Biochemist: The target is a GNAT family acetyltransferase from Eubacteriales.
Target sequence: MTERQKNLIEKNLKAFVHNFGSIRIEKEDYGRGFYVFWPAESDSYIQYCYSIEYLDGWLYGCVQGKLRMKFTEKRECELYG
Starting antibody Fv, heavy chain (H:) and light chain (L:), each numbered sequentially: VH: QVQLQQSDAELVKPGASVKISCKASGYTYTKYNIHWVKQKPEQGLEWIGYIKMNDGETKYNEKFKGKATLTADKSSSTAYMQLNSLTSEDSAVYFCKMTPGGYWGQGTTLTVSS VL: DIVMTQSQKFMSTSLGNRVSVTCKASQNVDDDLAWFQQKPGQSPKTLIYSASNRRSGVPDRFTGSGSGTDFTLTINNVQSEDLAEYFCQQSYDYNATFGGGTKLEIK

Co-folded model of the target and the binder:
Amino acid sequence: MTERQKNLIEKNLKAFVHNFGSIRIEKEDYGRGFYVFWPAESDSYIQYCYSIEYLDGWLYGCVQGKLRMKFTEKRECELYG
Amino acid sequence: QVQLQQSDAELVKPGASVKISCKASGYTYTKYNIHWVKQKPEQGLEWIGYIKMNDGETKYNEKFKGKATLTADKSSSTAYMQLNSLTSEDSAVYFCKMTPGGYWGQGTTLTVSS
Amino acid sequence: DIVMTQSQKFMSTSLGNRVSVTCKASQNVDDDLAWFQQKPGQSPKTLIYSASNRRSGVPDRFTGSGSGTDFTLTINNVQSEDLAEYFCQQSYDYNATFGGGTKLEIK
Repeated sequence: MTERQKNLIEKNLKAFVHNFGSIRIEKEDYGRGFYVFWPAESDSYIQYCYSIEYLDGWLYGCVQGKLRMKFTEKRECELYG
Repeated sequence: QVQLQQSDAELVKPGASVKISCKASGYTYTKYNIHWVKQKPEQGLEWIGYIKMNDGETKYNEKFKGKATLTADKSSSTAYMQLNSLTSEDSAVYFCKMTPGGYWGQGTTLTVSS
Repeated sequence: DIVMTQSQKFMSTSLGNRVSVTCKASQNVDDDLAWFQQKPGQSPKTLIYSASNRRSGVPDRFTGSGSGTDFTLTINNVQSEDLAEYFCQQSYDYNATFGGGTKLEIK
């Protein structure tokens, strides 16, 4: 992951970690995508993101979904398991 | 626990072909790649190529084009590498490796002997 | 092709010491670098991904550092089980080349 890519997701990544705990992101070998492992020590990824912009939006969406669930007592964040 | 189980060691004669398998288990997702790596005694590791398990797309190291053919059976989560026209230079341990996650198979020893 | 160079073929150390294994890329590879440990008679094991991130189950005495072209695997408090060969590999290009390896001996 380039410095530009790290900077792009920094805000939403920090918010995700605050709300859900540690996460591990692996860059797709020979591609532009990213694999998301949660918790960070998981042996299996829960989400494939085809671009850094998609990953940034996915992180944002998880946090926004959780904030909505907190107010409505719903447990479903759009985390794909 | 992700595991890559490779087929057993092979002892073959020059000029033959061999097909090495790599079965993935402990996975619940369909998007991953299987890489193949050659290791000769006292030599480094050589990347042979990869196959995308979800669509069968392959990429090869130019050195191994014509020598190696990578295929996959998605329904059994098994990748295959065929090596053709074997010579003593093909005697090595061959590993499969999964990405993401960086998991390695146990290796398959190929001995090409006259 | 991107050439990965491990300038030290052999390193020798004592238990409890600190050692550093270096890896140099012929061009920028960002942080797309992994470190592997291979013990005699075994398959490689991934220690570090993305230059500095430890895989689950890898002791914290293993640390990776660097980016671009210069990378270091540091082993603190070397243990007897650290007797192995250590390889770097870049994943910046599809033709994922390996370093030549560094054999660590413990005296």
None of the binders discussed here has been made or tested; structures and binding effects alike are computed predictions.
The first step combines H:Tyr50Gln in CDR-H2, H:Gly101Tyr in CDR-H3 and L:Asp31Ser in CDR-L1. How does it fare against the starting design?

Structural biologist: It scores far below it, so the start stays the best design so far. The variant has no reliable predicted pose, so only the old contacts can guide us. H:Tyr50 packs against target Tyr30, the backbone of H:Gly101 hydrogen-bonds to target Glu26, and L:Asp31 forms a salt bridge with target Lys6. Serine has no charge to offer that lysine, which may be part of the loss, but the three substitutions can't be separated.

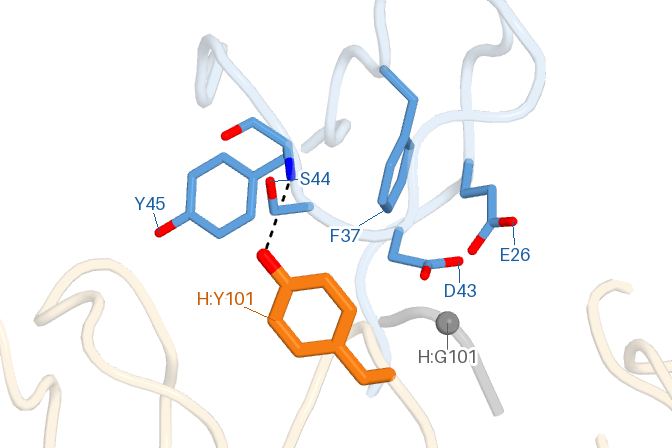
Close-up of H:Gly101Tyr near target Glu26, Phe37, Asp43, Ser44 and Tyr45, with the old side chain gray, the new one orange and the target's residues blue. Here and below, any dashes link polar atoms that lie close in one sampled model; the text counts only contacts that most of the models share.

Biochemist: The next step takes H:Lys31Ile in CDR-H1 with H:Pro100Ile and H:Gly101Leu in CDR-H3. What is predicted?

Structural biologist: A large negative effect; none of the three is kept. In the best design so far, H:Lys31 pairs with target Glu28, and H:Pro100 packs among target Glu26, Tyr35, Phe37 and Tyr45. H:Gly101 sits beside that proline with no side chain at all. Leucine's added bulk there may disturb the loop. That is an inference, since the variant's own pose can't be trusted.

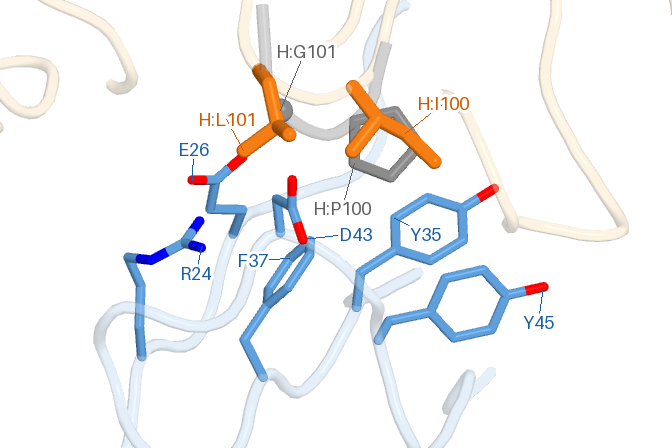
Close-up of H:Pro100Ile and H:Gly101Leu with target Arg24, Glu26, Tyr35, Phe37, Asp43 and Tyr45.

Biochemist: Now the light chain alone: L:Ser56Ala in CDR-L2, with L:Ser91Gly and L:Tyr94Ala in CDR-L3. Does the step help?

Structural biologist: No, it is a poorer predicted binder, and the best design so far is unchanged. L:Ser56 packs on target Glu41, L:Tyr94 packs on target Tyr30, and L:Ser91 makes only slight contact nearby. All three substitutions shrink the side chain, so lost contact surface is a plausible cause. The new contacts can't be read with confidence.

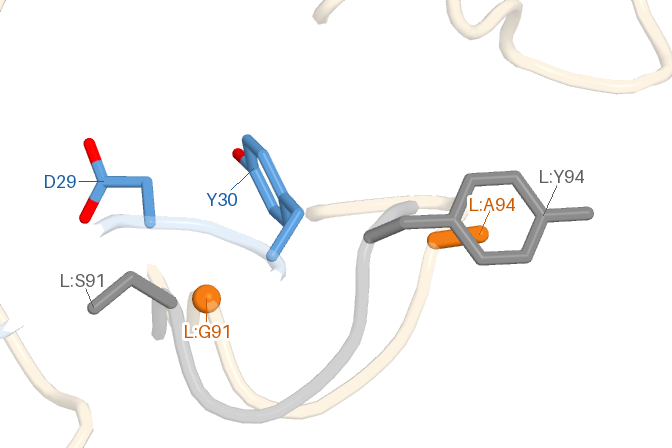
Close-up of L:Ser91Gly and L:Tyr94Ala near target Asp29 and Tyr30, with the variant laid onto the earlier design's pose.

Biochemist: Next come H:Tyr29Trp in CDR-H1, L:Asp30Glu in CDR-L1, L:Tyr49His in the light-chain framework and L:Ser91Trp in CDR-L3. Where does that combination land?

Structural biologist: Far below the best design so far, so it is dropped. H:Tyr29 packs on target Ser44 and Tyr45, and L:Tyr49 on target Arg24 and Glu26. L:Asp30 and L:Ser91 have only light contacts. Tryptophan is much larger than serine and may crowd the CDR-L3 region, though no dependable pose shows it and the other substitutions may share the blame.

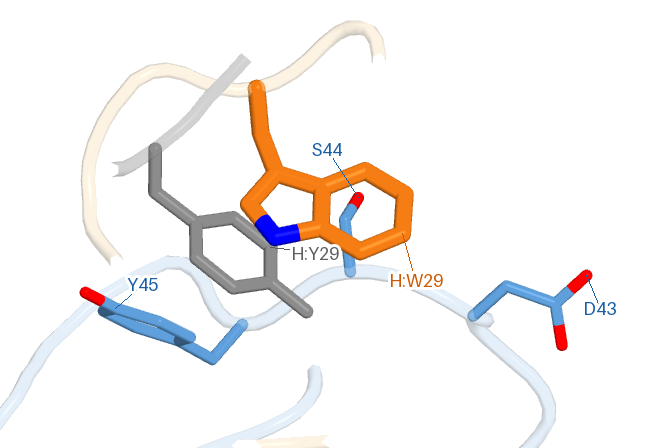
Close-up of H:Tyr29Trp with target Asp43, Ser44 and Tyr45.

Biochemist: What about H:Gly26Asp in CDR-H1, L:Tyr49Asn and L:Tyr94Leu together?

Structural biologist: This step is expected to hurt, though not as severely as the previous one. The best design so far stands. H:Gly26 has no steady contact with the target, so contacts say nothing about its part. Asparagine is smaller than L:Tyr49 and may cover less of target Arg24 and Glu26. The model gives no firm pose to confirm that, or to show how leucine 94 meets target Tyr30.

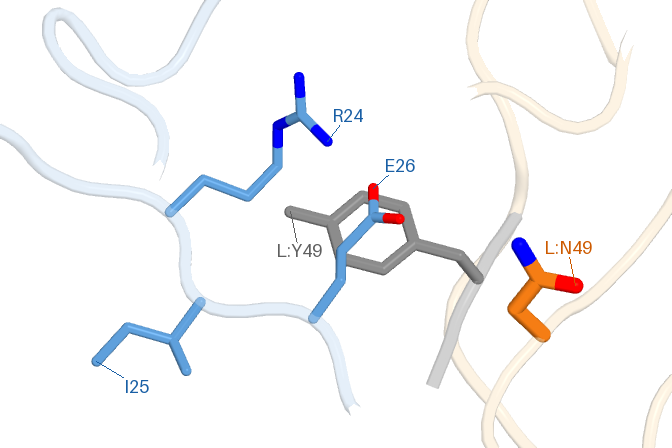
Close-up of L:Tyr49Asn near target Arg24, Ile25 and Glu26.

Biochemist: The following step joins H:Thr99Asn and H:Tyr103Leu in CDR-H3 to L:Asp32Trp in CDR-L1. What happens?

Structural biologist: The predicted effect is strongly negative, and nothing carries forward. H:Thr99 hydrogen-bonds to target Asp29, while H:Tyr103 hydrogen-bonds to target Asp43. L:Asp32 forms a salt bridge with target Lys27 and bonds to the backbone of target Met1. Tryptophan can't replace that negative charge, a likely but unisolated contributor. Again, the variant's placement is too uncertain to interpret.

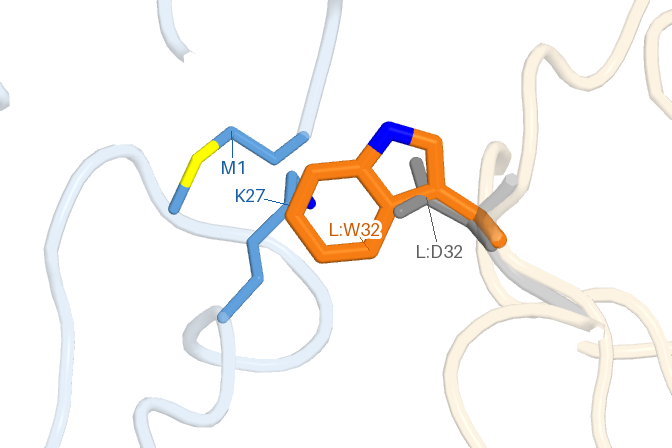
Close-up of L:Asp32Trp near target Met1 and Lys27, with the variant laid onto the earlier design's pose.

Biochemist: Then H:Tyr29Leu and H:Lys31Leu in CDR-H1, plus L:Ala96Gly in CDR-L3?

Structural biologist: Roughly level with the best design so far, which is therefore retained. Here the pose is readable. H:Leu29 still packs on target Tyr45 but leaves Ser44. H:Leu31 gives up the salt bridge to target Glu28 and the backbone hydrogen bond to Tyr45, yet packs on target Tyr35 and Tyr48. That greasy contact may roughly offset the lost polar ones. L:Ala96 had only a faint contact with target Tyr30, and glycine has none that lasts.

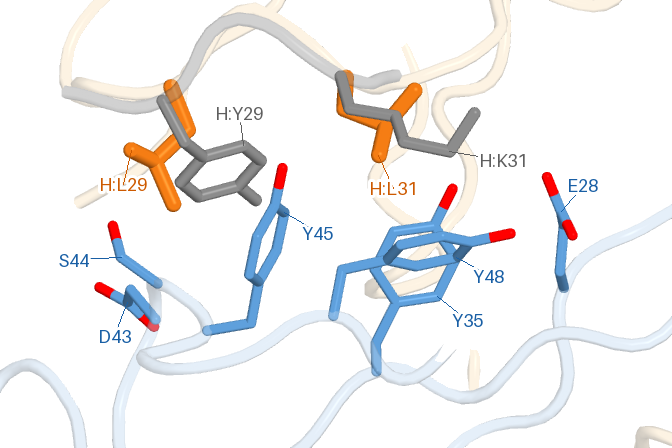
Close-up of H:Lys31Leu and H:Tyr29Leu with target Glu28, Tyr35, Asp43, Ser44, Tyr45 and Tyr48.

Biochemist: The same positions come up again, with H:Tyr29Lys, L:Tyr94Pro and L:Ala96Ser. How does this step compare?

Structural biologist: It scores above the best design so far and replaces it, so all three substitutions carry forward. The side chain of H:Lys29 hydrogen-bonds to the backbone of target Tyr45 and packs on that residue. L:Pro94 still packs on target Tyr30; L:Ser96 makes no steady contact. Nearby, H:Tyr27 now packs on target Ser44, and H:Tyr103 trades one hydrogen bond to target Asp43 for packing. Lysine's polar end is a reasonable explanation for the gain, but the step doesn't isolate it.

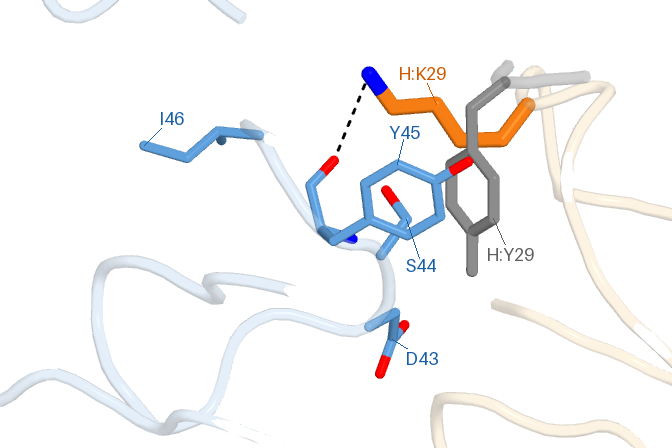
Close-up of H:Tyr29Lys with target Asp43, Ser44, Tyr45 and Ile46.

Biochemist: On that new background, the step is H:Tyr27Phe and H:His35Phe in CDR-H1, H:Tyr103Glu and L:Pro94Thr. What is the prediction?

Structural biologist: A much poorer predicted binder, so the background stays as it was. H:His35 hydrogen-bonds to target Asp29, and H:Tyr103 both packs on target Asp43 and bonds to its backbone. Glutamate at 103 would bring a negative charge towards a negative aspartate, so repulsion is a fair suspicion. No trustworthy pose is available to test it.

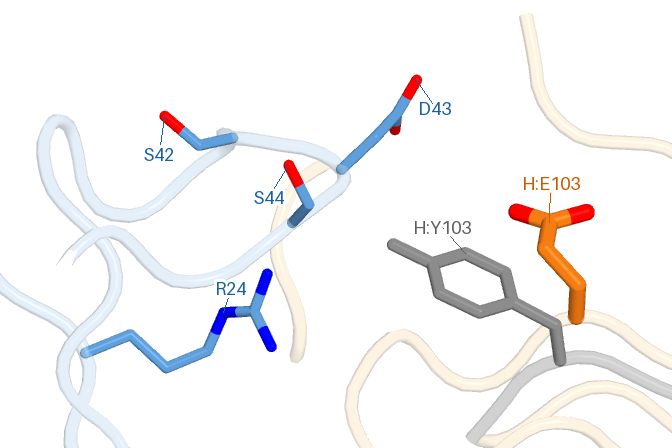
Close-up of H:Tyr103Glu near target Arg24, Ser42, Asp43 and Ser44, with the variant laid onto the earlier design's pose.

Biochemist: Next, H:Lys31Arg, H:Lys59Leu in CDR-H2 and L:Asp32Tyr?

Structural biologist: The group is expected to hurt, and the best design so far is kept. H:Arg31 reproduces every contact of the lysine, including the salt bridge to target Glu28. The visible losses lie elsewhere: H:Leu59 no longer packs on target Tyr30, and L:Tyr32 lacks the charge that paired with target Lys27. The tyrosine does keep its bond to the backbone of target Met1 and packs on both residues. Those losses may explain the drop, but their shares are unknown.

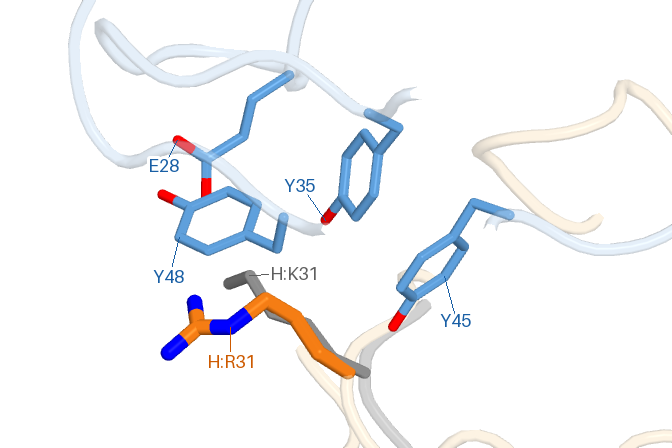
Close-up of H:Lys31Arg with target Glu28, Tyr35, Tyr45 and Tyr48.

Biochemist: Now a single substitution, H:Lys29Leu. What does it do?

Structural biologist: It scores below the best design so far, so lysine stays. Leucine still packs on target Tyr45 but loses the hydrogen bond to its backbone, as expected of a side chain with no polar group. New hydrogen bonds from H:Tyr103 to target Asp43 and from the backbone of L:Pro94 to target Tyr30 evidently don't compensate in the prediction. With nothing else altered, the effect belongs to this position.

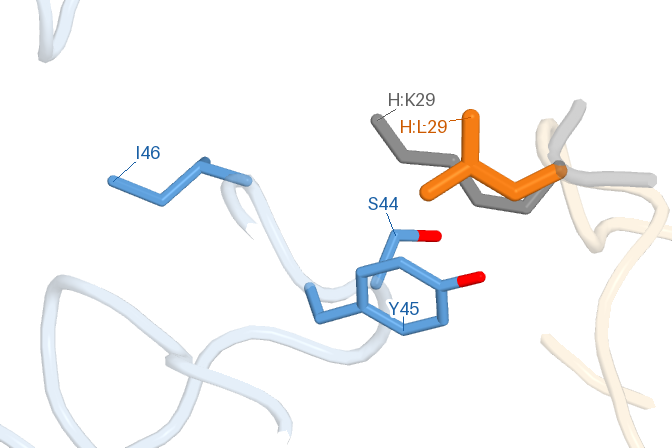
Close-up of H:Lys29Leu with target Ser44, Tyr45 and Ile46.

Biochemist: Another single one: H:Thr99Ile in CDR-H3?

Structural biologist: That is a far poorer predicted binder, and threonine remains. H:Thr99 hydrogen-bonds to target Asp29. Isoleucine is similar in size but can't form that bond with its side chain, which probably accounts for much of the loss. The variant's pose is too uncertain to say more.

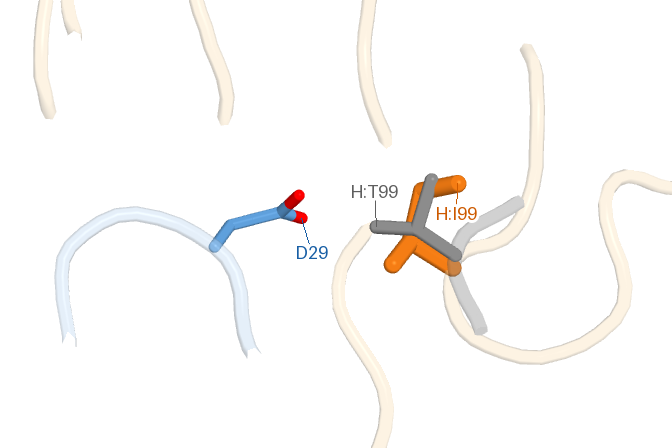
Close-up of H:Thr99Ile near target Asp29, with the variant laid onto the earlier design's pose.

Biochemist: And L:Tyr92Asp, alone, in CDR-L3?

Structural biologist: It is a better predicted binder and becomes the best design so far. L:Tyr92 had only a glancing contact with target Lys27. At Asp92, the backbone hydrogen-bonds to target Tyr30, as does the backbone of L:Ser96, and H:Trp47 packs on that tyrosine too. In exchange, L:Asp32 loses its salt bridge to target Lys27 and L:Pro94 its packing on Tyr30. The smaller residue may let the loop settle differently; no new contact from the aspartate's charge is seen.

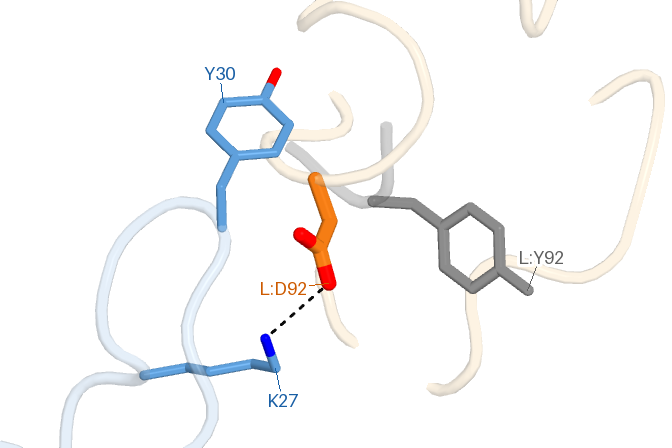
Close-up of L:Tyr92Asp with target Lys27 and Tyr30.

Biochemist: From there, the step is H:Gly101Ala, L:Tyr49Glu and L:Ser56Asn. Does it score above or below?

Structural biologist: Below, so none is adopted. H:Ala101 loses the backbone hydrogen bond to target Glu26, and L:Glu49 sits near that same residue with a matching negative charge, which probably repels. L:Asn56 leaves target Glu41 but hydrogen-bonds to target Asp43, and L:Arg55 gains a salt bridge there. These new contacts don't rescue the group in the prediction.

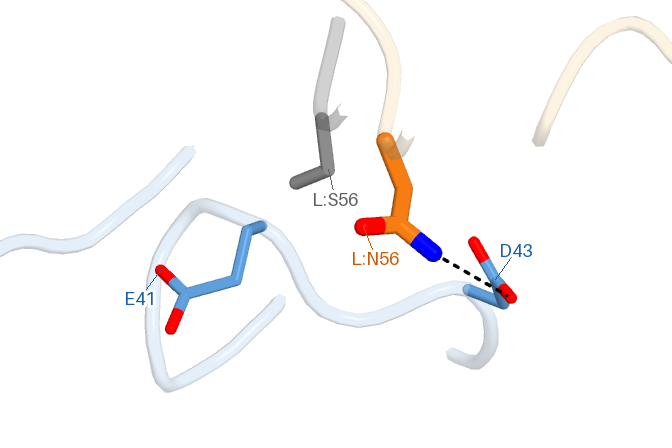
Close-up of L:Ser56Asn with target Glu41 and Asp43, with the old binder laid onto the new pose.

Biochemist: Next is H:Gly101Leu with L:Asp30Glu, L:Asp32Asn and L:Ser50Tyr, the last in CDR-L2. What is expected?

Structural biologist: A large loss, leaving the best design so far in place. H:Gly101 holds target Glu26 through its backbone, L:Asp30 packs on target Thr2, and L:Asp32 bonds to the backbone of target Met1. L:Ser50 has only a slight contact with target Ile25, where tyrosine adds much bulk. Crowding there or at position 101 is possible, but without a dependable pose the culprit stays open.

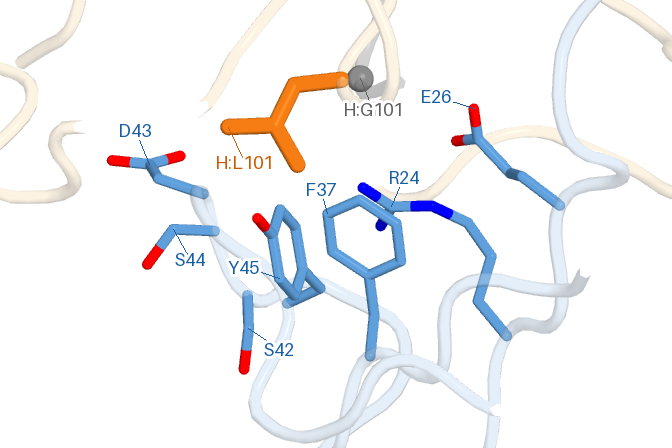
Close-up of H:Gly101Leu near target Arg24, Glu26, Phe37, Ser42, Asp43, Ser44 and Tyr45, with the variant laid onto the earlier design's pose.

Biochemist: Then H:Thr28Asn in CDR-H1, H:Tyr103Phe, L:Tyr49Gln and L:Arg55Tyr in CDR-L2?

Structural biologist: The predicted effect is positive, and all four join the best design so far. L:Arg55 had been close to target Arg24, a clash of like charges. L:Tyr55 packs on that arginine and hydrogen-bonds to target Glu26, so relieved repulsion is a sensible, though unisolated, reason. L:Gln49 packs on Glu26 instead of Arg24, H:Phe103 keeps the packing on target Asp43 without the hydrogen bond, and H:Asn28 only grazes target Ser44. L:Ser56 also gains a hydrogen bond to the backbone of target Glu41.

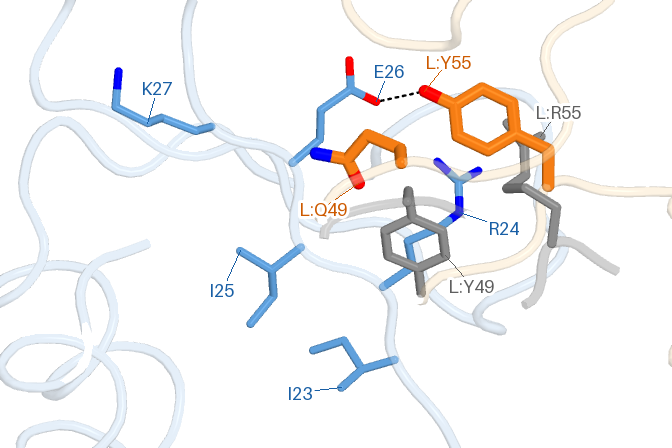
Close-up of L:Tyr49Gln and L:Arg55Tyr with target Ile23, Arg24, Ile25, Glu26 and Lys27.

Biochemist: Which design is the overall best, and how far is it from the start?

Structural biologist: The one from that last step, predicted to be a far better binder than the starting design.
Final design: VH: QVQLQQSDAELVKPGASVKISCKASGYNKTKYNIHWVKQKPEQGLEWIGYIKMNDGETKYNEKFKGKATLTADKSSSTAYMQLNSLTSEDSAVYFCKMTPGGFWGQGTTLTVSS VL: DIVMTQSQKFMSTSLGNRVSVTCKASQNVDDDLAWFQQKPGQSPKTLIQSASNRYSGVPDRFTGSGSGTDFTLTINNVQSEDLAEYFCQQSDDPNSTFGGGTKLEIK

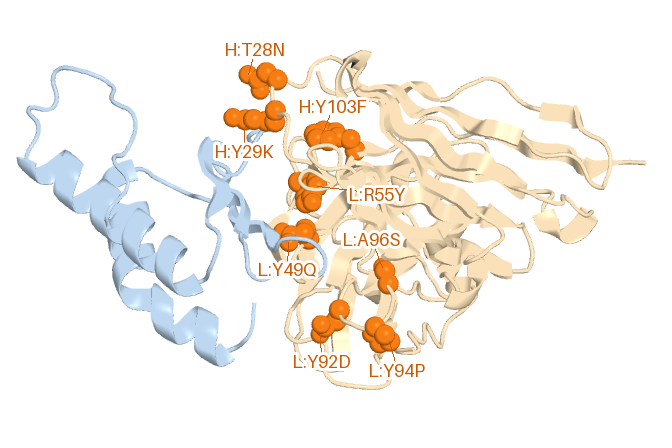
The whole final complex, with the target pale blue, the binder pale orange and the side chains that differ from the start as orange spheres.

Biochemist: So what does this target want from a binder?

Structural biologist: The predictions favor matching its polar and charged patches while keeping CDR-H3 compact. At H:99, they favor a small side chain that can hydrogen-bond to target Asp29; isoleucine alone is costly. At H:29, a long polar side chain such as lysine suits the backbone of target Tyr45, and leucine alone is poorer.

H:Gly101 is best left alone: alanine, leucine and tyrosine all appear in losing groups, though never by themselves. Beside it, H:Pro100 fills a pocket of contacts with target Glu26, Tyr35, Phe37 and Tyr45. Near target Asp43, an aromatic at H:103 works, while glutamate is a risk.

On the light chain, acids at L:31 and L:32 suit the target's Met1 and Lys6 end; every replacement tried falls in a losing group. Around target Arg24 and Glu26, neutral L:Gln49 and L:Tyr55 look favorable, and like charges are best avoided. For target Tyr30, L:Asp92 is the clearest single gain, supported by packing from H:Trp47, H:Tyr50 and H:Lys59.

H:31 is less settled: lysine pairs with target Glu28, yet leucine appears in a group that comes out level. Wherever substitutions came together, the lesson is a lead to test one change at a time.